Biochemist: We have a nanobody and its target, a TlpA family protein disulfide reductase from Pseudomonadota.

Target sequence: MNSGTRGQRRFFLGALLCCLLQSAWAFKEGAPAPAVEAKTLDGKSFKLSGEMGRVVIVNFWASWCAPCRQEMPALESYYQLHKAEGLRVLAISMDEPADDATVRELMRAYGFPAALQRDADFKAYGRIWRMPMTFVIDRQGVLRKDGSVGEPKVDLPLLEKIVTPLLQAAN

Starting nanobody: DVQLVESGGGVVQPGGSLRLSCVASGYNVGTGSVGWYRQAPGKEREKVAHIFSDGSTYYADSAKGRFTISRDESKNTVYLQMNSLRPEDTAAYYCRAFDDEVFSSYWGQGTLVTVSS

In silico complex, binder last:
Amino acid sequence: MNSGTRGQRRFFLGALLCCLLQSAWAFKEGAPAPAVEAKTLDGKSFKLSGEMGRVVIVNFWASWCAPCRQEMPALESYYQLHKAEGLRVLAISMDEPADDATVRELMRAYGFPAALQRDADFKAYGRIWRMPMTFVIDRQGVLRKDGSVGEPKVDLPLLEKIVTPLLQAAN
Amino acid sequence: DVQLVESGGGVVQPGGSLRLSCVASGYNVGTGSVGWYRQAPGKEREKVAHIFSDGSTYYADSAKGRFTISRDESKNTVYLQMNSLRPEDTAAYYCRAFDDEVFSSYWGQGTLVTVSS
Repeated sequence: MNSGTRGQRRFFLGALLCCLLQSAWAFKEGAPAPAVEAKTLDGKSFKLSGEMGRVVIVNFWASWCAPCRQEMPALESYYQLHKAEGLRVLAISMDEPADDATVRELMRAYGFPAALQRDADFKAYGRIWRMPMTFVIDRQGVLRKDGSVGEPKVDLPLLEKIVTPLLQAAN
Repeated sequence: DVQLVESGGGVVQPGGSLRLSCVASGYNVGTGSVGWYRQAPGKEREKVAHIFSDGSTYYADSAKGRFTISRDESKNTVYLQMNSLRPEDTAAYYCRAFDDEVFSSYWGQGTLVTVSS
């Protein structure tokens, strides 16, 4: 009896495993950066999708957050030094409307663009549950620093270590 | 349960002074982040001063040089010393405490300041 033991078995465990692997991937370093767009305080438009070829820093902060305010001078110094080399910075304020005027007043000291949270779409970054959070995105739109993990603050040594090589990379 | 109770408001002549107090319970002002806000009739609420968790301070341009924010950990109280008061300082004054760990804040009930001759 040479027939009848062959079955067309499709192994569906692979499909289930693929679904589980996909659900574990919100965003991570080495993958495409989450989308973000905003209208900045000066009325200009920012869209991450339009920044290909540039290194982008996306920073989440609030006026009431002491470590956020402590890092701003370093971020400003770094921005001024490198903005002509294809560096873009977007600082999104998580402040509620009662602090809008405070945000505008604070940002007069800094040259990098900022946006109010209601003027920004950052849904792809998930819940902003701590601050500061600083994300670094390379010239190809790939996430190189996940601001939701590790040390919240940035300083000049960290920016030089992480961002400067990305600016110097051939594009 | 976080509660904030403001006091020290009142009627004062232009050029006068008032000291507002914000007594906290369920919240440690010594390590906290606390702001004073005001709302004049027909206006939106605005921050006038803030004392951060690291003890540094912020003042709105309208308050710089006239207002001083401070805290007393032993009384769990944040103060706003208001000097050289002007009619445009007339408002309800509120304190607001921020909780970094749960990304939320709490408001007091407010105390009224009237600056008039």

How does this design sit?

Structural biologist: The structures and binding changes here are all a model's predictions rather than observations. Numbering is sequential along each chain, not by an antibody scheme.

The binder's His50, Phe52, Phe98, Asp100 and Phe103 gather around Trp64 on a target loop. Binder Arg96 forms salt bridges with target Glu96 and Asp99, and framework residues Tyr37 and Lys47 also engage Asp99. In CDR2, Tyr58 rests against the target helix bearing Thr102 and Glu105.

Biochemist: What does p.Asp100Arg do in the binder's CDR3?

Structural biologist: It scores level with the parent, the best design so far, which stays. Arginine lies against target Trp64 as aspartate did, while binder Lys47 loses a hydrogen bond to target Ser63. Charge at position 100 seems to matter little in this pose.

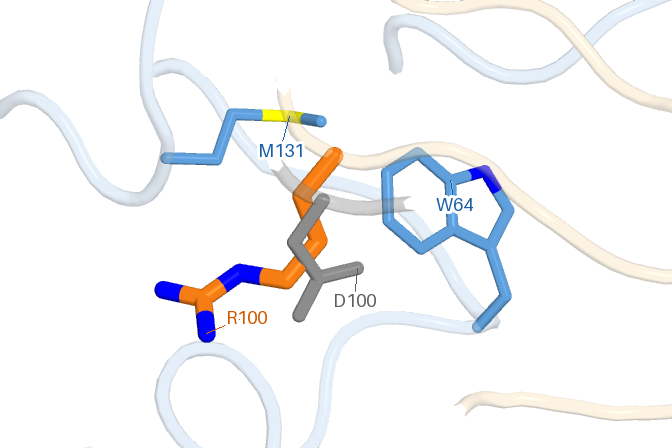
Close-up of p.Asp100Arg with target Trp64 and Met131, showing the old side chain in gray, the new one in orange and target residues in blue. The close-ups each come from a single predicted structure, whose polar contacts are dashed; the text follows the consensus of the predictions, so the two can differ.

Biochemist: And p.Phe103Met, in the same loop?

Structural biologist: The modelled interface improves greatly, and this mutant becomes the parent. Phenylalanine touched target Trp64, Met94 and Met131; methionine trades Met94 for Trp129. Lys47's bond to target Ser63 goes here too. A flexible, nonpolar chain may fit among these residues better than a rigid ring.

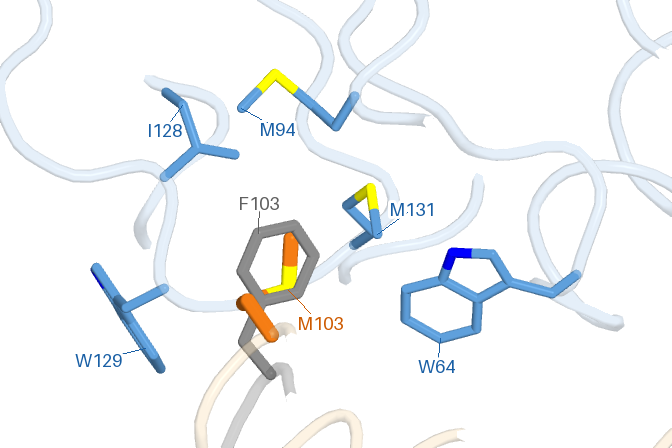
The p.Phe103Met substitution with target Trp64, Met94, Trp129 and Met131.

Biochemist: With Met103 carried forward, what about p.Tyr58Ser in CDR2?

Structural biologist: It is computed to be neutral, so tyrosine stays. The ring's contacts with target Thr102 and Leu106 disappear, as does its hydrogen bond to Glu105, and serine only grazes Arg69. Binder Ser105 and Trp107 pick up target Glu96 and Ala98, respectively, which may compensate.

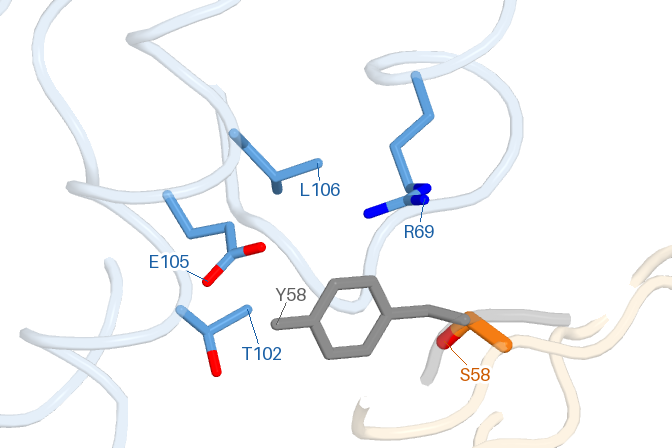
The p.Tyr58Ser substitution with target Arg69, Thr102, Glu105 and Leu106.

Biochemist: How does p.Arg96Tyr fare, at the start of CDR3?

Structural biologist: It is predicted to bind far more weakly. Arginine paired with the target's acidic Glu96 and Asp99, and a neutral ring cannot make those salt bridges. The mutant has no reliable pose, so its contacts are unknown.

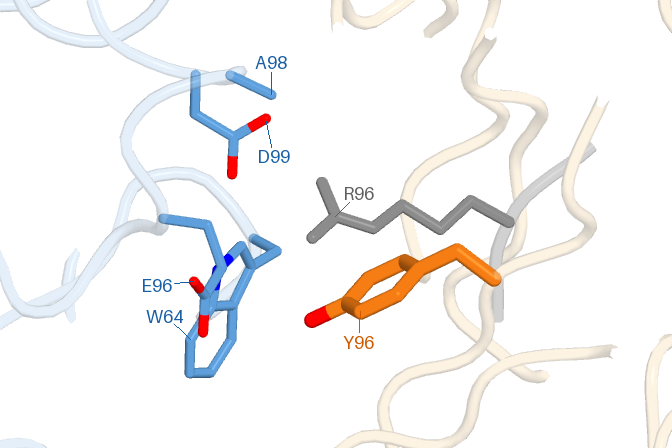
The p.Arg96Tyr substitution with target Trp64, Glu96, Ala98 and Asp99.

Biochemist: What comes of p.Val102Tyr, further along CDR3?

Structural biologist: The predicted binding is essentially unchanged, and the parent stands. Valine only brushed target Arg127, and tyrosine finds no lasting partner. This position appears peripheral.

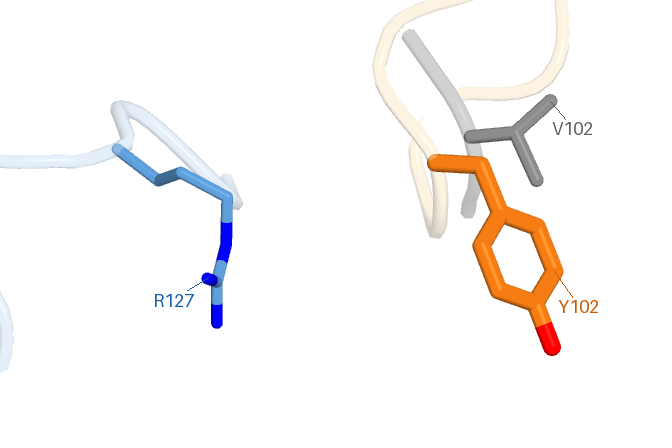
The p.Val102Tyr substitution with target Arg127.

Biochemist: Back in CDR2, what does p.Phe52Val do?

Structural biologist: The modelled interface deteriorates sharply. Phenylalanine spanned target Trp64, Ala66 and Arg69, whereas valine reaches only Ala66. Nearby, binder His50 slips from target Trp64 to Ser63. A short, branched side chain probably cannot cover the same surface.

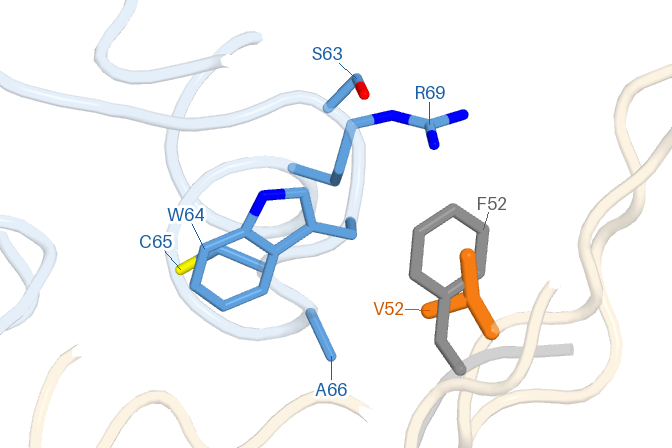
The p.Phe52Val substitution with target Trp64, Ala66 and Arg69.

Biochemist: And p.Arg96Trp?

Structural biologist: This mutant scores far below the parent. Arginine's salt bridges to target Glu96 and Asp99 are forfeited, and again the binder cannot be placed with confidence. Aromatic bulk seems a poor replacement for positive charge.

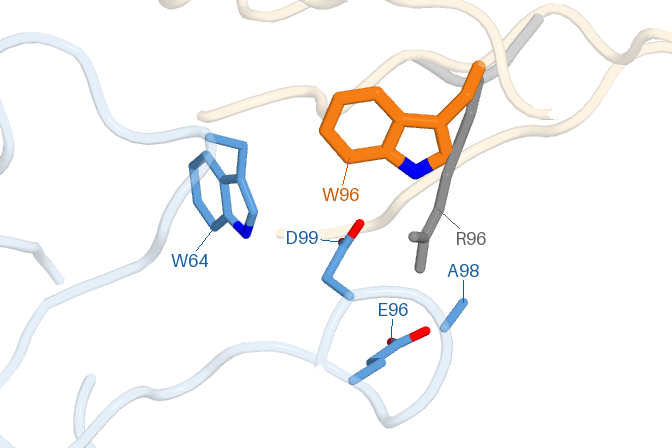
The p.Arg96Trp mutant laid onto the parent's pose, with target Trp64, Glu96 and Asp99.

Biochemist: What happens with p.Phe52Ser?

Structural biologist: It is expected to be a weaker binder, so Phe52 remains. Serine keeps contact with target Ala66 and hydrogen-bonds to the backbone of Trp64, but loses Arg69. That bond may explain why the penalty is smaller than valine's.

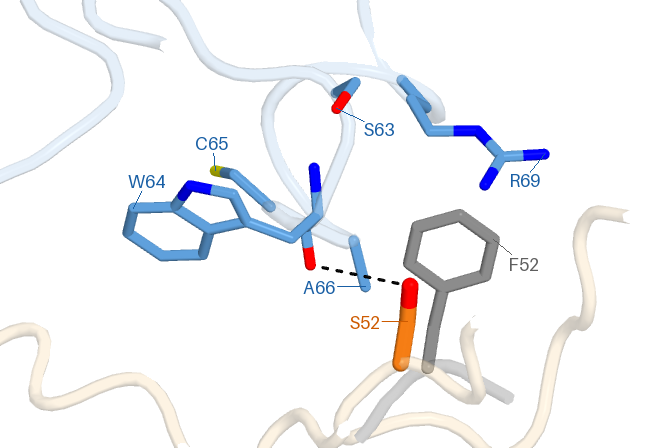
The p.Phe52Ser substitution with target Trp64, Ala66 and Arg69.

Biochemist: How about p.Tyr58Phe?

Structural biologist: The substitution is computed to be favorable and joins Met103 in the parent. Without the hydroxyl, the hydrogen bond to target Glu105 is gone, and the ring lies against Ala101, Thr102 and Glu105, leaving Leu106.

The pose shifts too. Binder Lys47 gains a hydrogen bond to target Thr102, Phe52 reaches target Ser63, and His50 leaves target Trp64. Binder Ser33 swaps its hydrogen bond to the Trp64 backbone for packing against that residue. The benefit may come from this resettling as much as from the ring itself.

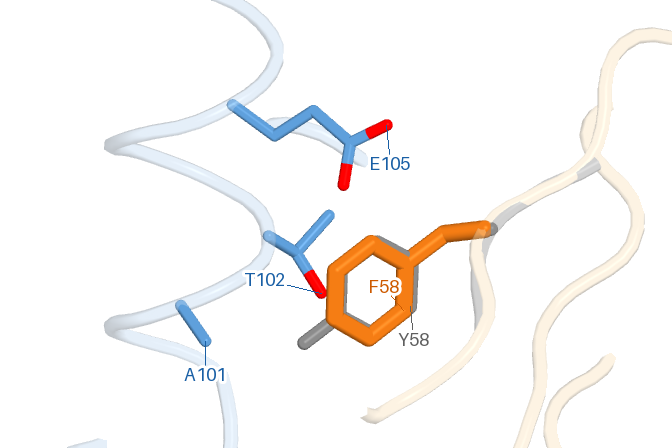
The p.Tyr58Phe substitution with target Ala101, Thr102 and Glu105, the old binder laid onto the new pose.

Biochemist: On that parent, what does p.Phe98Asn do in CDR3?

Structural biologist: It is predicted to bind much more weakly. Both side chains touch target Trp64, but a small polar amide presumably offers the indole much less than an aromatic ring does. Binder Asp54 also loses the salt bridge it makes with target Arg69 in the parent.

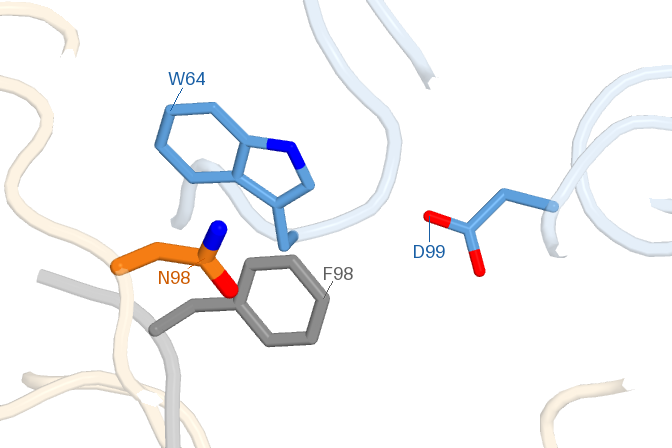
The p.Phe98Asn substitution with target Trp64 and Asp99.

Biochemist: And p.Arg96Asp?

Structural biologist: That is computed to be strongly unfavorable. In this parent, arginine pairs with target Glu96; aspartate holds no stable contact and would probably be repelled by the acidic loop. As with both aromatics, the missing positive charge is the likely problem.

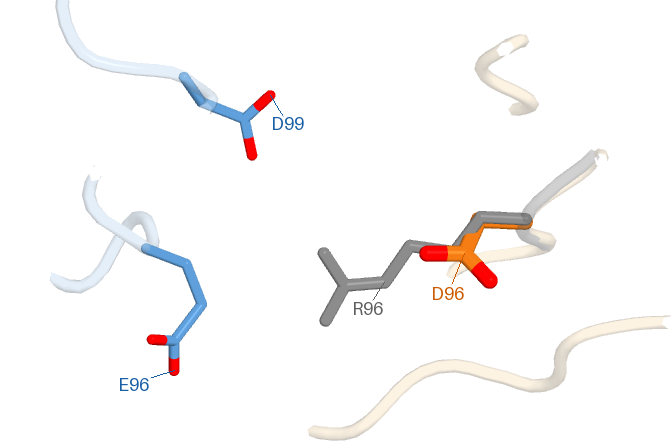
The p.Arg96Asp substitution with target Glu96 and Asp99.

Biochemist: What about p.Asp54Leu in CDR2?

Structural biologist: It scores below the parent. Aspartate's salt bridge with target Arg69 gives way to a glancing contact between leucine and target Gln70. Binder Phe52 and Ser56 lose Arg69 as well, suggesting that the acid holds this arginine in place for its neighbors.

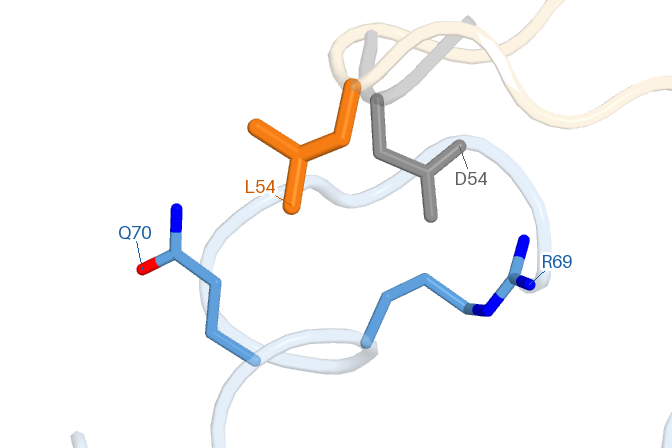
The p.Asp54Leu substitution with target Arg69 and Gln70.

Biochemist: Where does p.Phe58Ile leave things?

Structural biologist: It is expected to be a far weaker binder. Isoleucine retains target Thr102 and Glu105 but misses Ala101, and the salt bridge from binder Asp54 to target Arg69 breaks. In this pose, the ring's shape may count for more than hydrophobicity alone.

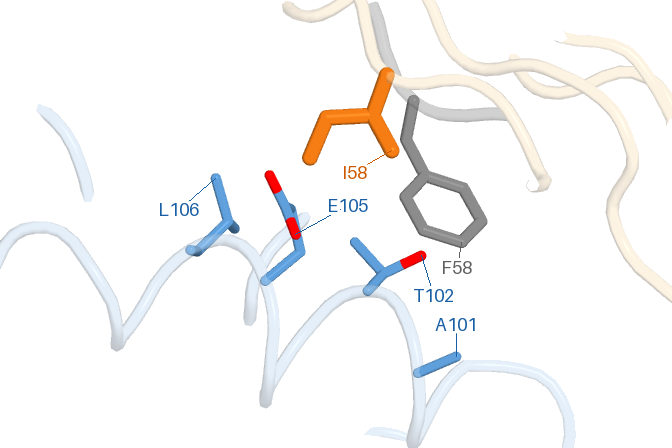
The p.Phe58Ile substitution with target Ala101, Thr102 and Glu105.

Biochemist: What does p.Met103Glu do?

Structural biologist: The modelled interface deteriorates badly. In this parent, methionine nestles among target Trp64, Ile128, Trp129, Arg130 and Met131, a patch that glutamate merely skims. Binder Glu101 gains a backbone hydrogen bond to target Met131, but Asp100 loses its packing with target Trp64 and Cys65. A carboxylate is probably costly to bury in such nonpolar surroundings.

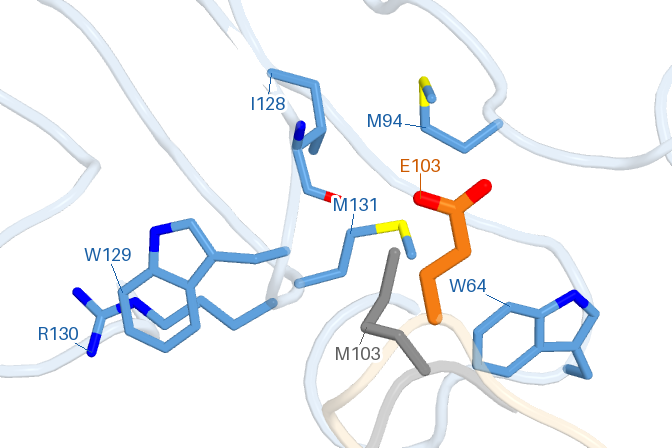
The p.Met103Glu substitution with target Trp64, Ile128, Trp129, Arg130 and Met131.

Biochemist: And p.Asp100Met?

Structural biologist: This mutant is predicted to bind more weakly. Methionine keeps target Trp64 and Cys65 and adds Met131, but lacks aspartate's hydrogen bond to the backbone of Ala66. That bond was absent from the starting design, which may be why arginine was tolerated there.

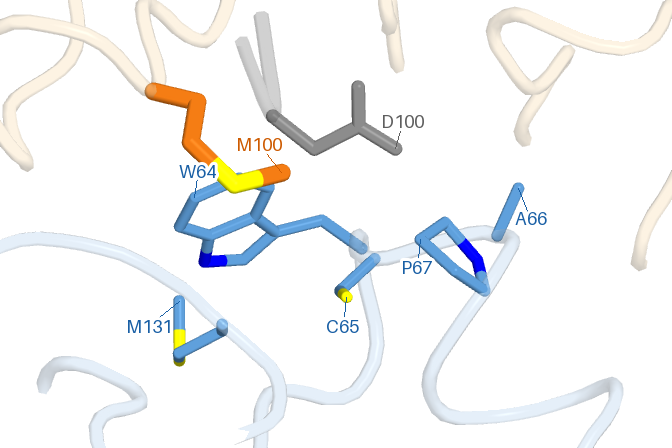
The p.Asp100Met substitution with target Trp64, Cys65, Ala66 and Met131.

Biochemist: How does p.Phe58Asn compare?

Structural biologist: It is computed to be unfavorable. Asparagine keeps no steady hold on target Ala101, Thr102 or Glu105, where the ring lay. The pose shifts, and binder Lys47 loses its bond to target Thr102. The contacts don't explain why this costs less than isoleucine.

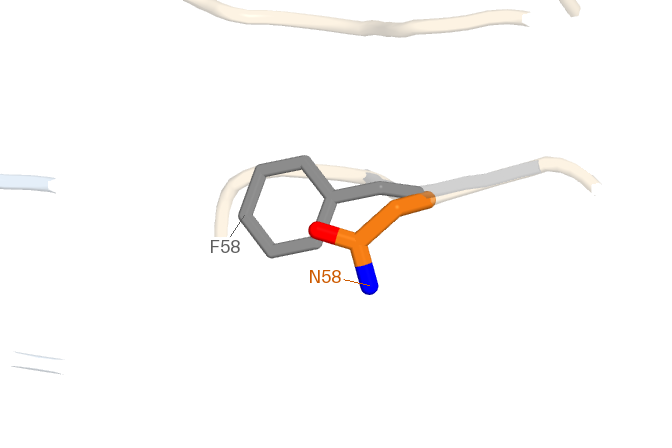
The p.Phe58Asn substitution, with the old binder laid onto the new pose and no target residue close enough to draw.

Biochemist: What about p.Phe52Ile?

Structural biologist: It scores far below the parent. Phenylalanine here touches target Ser63, Arg69 and Thr102, while isoleucine meets Trp64 and Ala66 instead. Binder Asp54 and Ser56 both lose target Arg69. Every replacement at 52 gives up that arginine, so the ring probably helps organize this region.

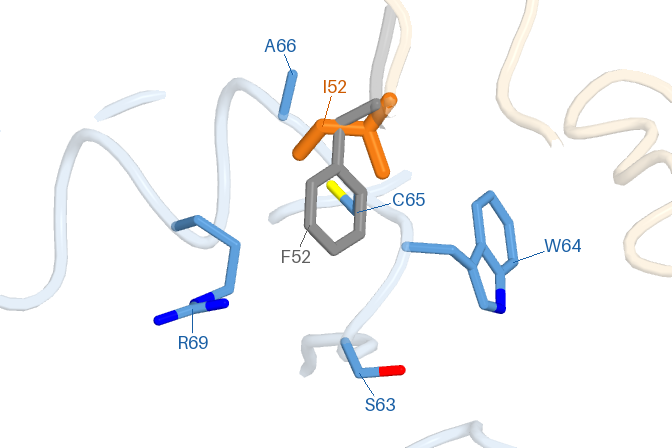
The p.Phe52Ile substitution with target Ser63, Trp64, Ala66 and Arg69, the old binder laid onto the new pose.

Biochemist: And p.Ser33Tyr in CDR1?

Structural biologist: It is expected to be a much weaker binder. Tyrosine contacts target Trp64 as serine did, but binder Asp54 and Ser56 lose target Arg69, and Phe52 leaves target Thr102. The larger side chain may crowd the interface and displace CDR2.

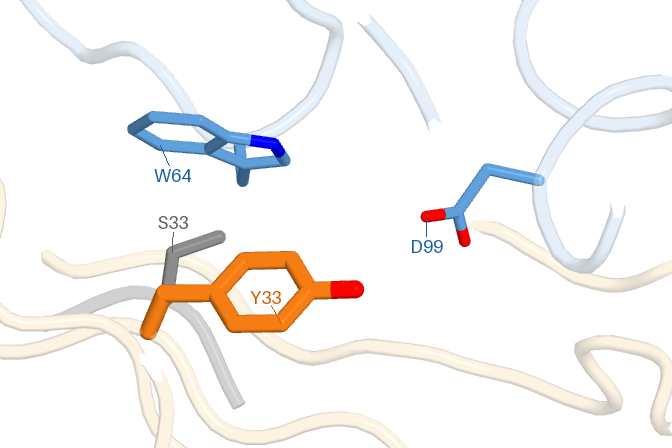
The p.Ser33Tyr substitution with target Trp64 and Asp99.

Biochemist: Which design comes out best overall?

Structural biologist: The one carrying p.Phe103Met and p.Tyr58Phe. It is predicted to bind far more tightly than the starting nanobody, and its interface is modelled with confidence.

Final nanobody: DVQLVESGGGVVQPGGSLRLSCVASGYNVGTGSVGWYRQAPGKEREKVAHIFSDGSTFYADSAKGRFTISRDESKNTVYLQMNSLRPEDTAAYYCRAFDDEVMSSYWGQGTLVTVSS

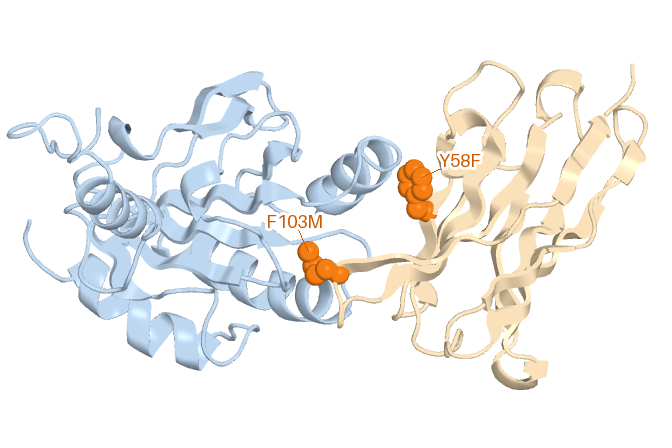
The whole final complex, with the target in pale blue, the binder in pale orange and the side chains that differ from the start as orange spheres.

Biochemist: So what does this target want from a binder?

Structural biologist: The predictions favor surrounding target Trp64 with a small residue at binder position 33, an aromatic ring at 98, and a flexible, nonpolar methionine at 103 that also reaches the target loop from Ile128 to Met131. Binder Asp100 adds a hydrogen bond to the backbone of target Ala66.

In CDR2, they favor phenylalanine at 52 beside target Arg69, and at 58 against the helix around target Thr102, although serine was a neutral swap for the original Tyr58. Charges should be complementary: binder Arg96 for target Glu96, and binder Asp54, supported by Ser56, for target Arg69. Framework Tyr37 and Lys47 engage target Asp99, but their importance is untested.

The predictions argue against losing the positive charge at binder position 96, trading the phenylalanines at 52, 58 or 98 for smaller side chains, putting an acid at 103, adding bulk at 33, or making 54 or 100 nonpolar.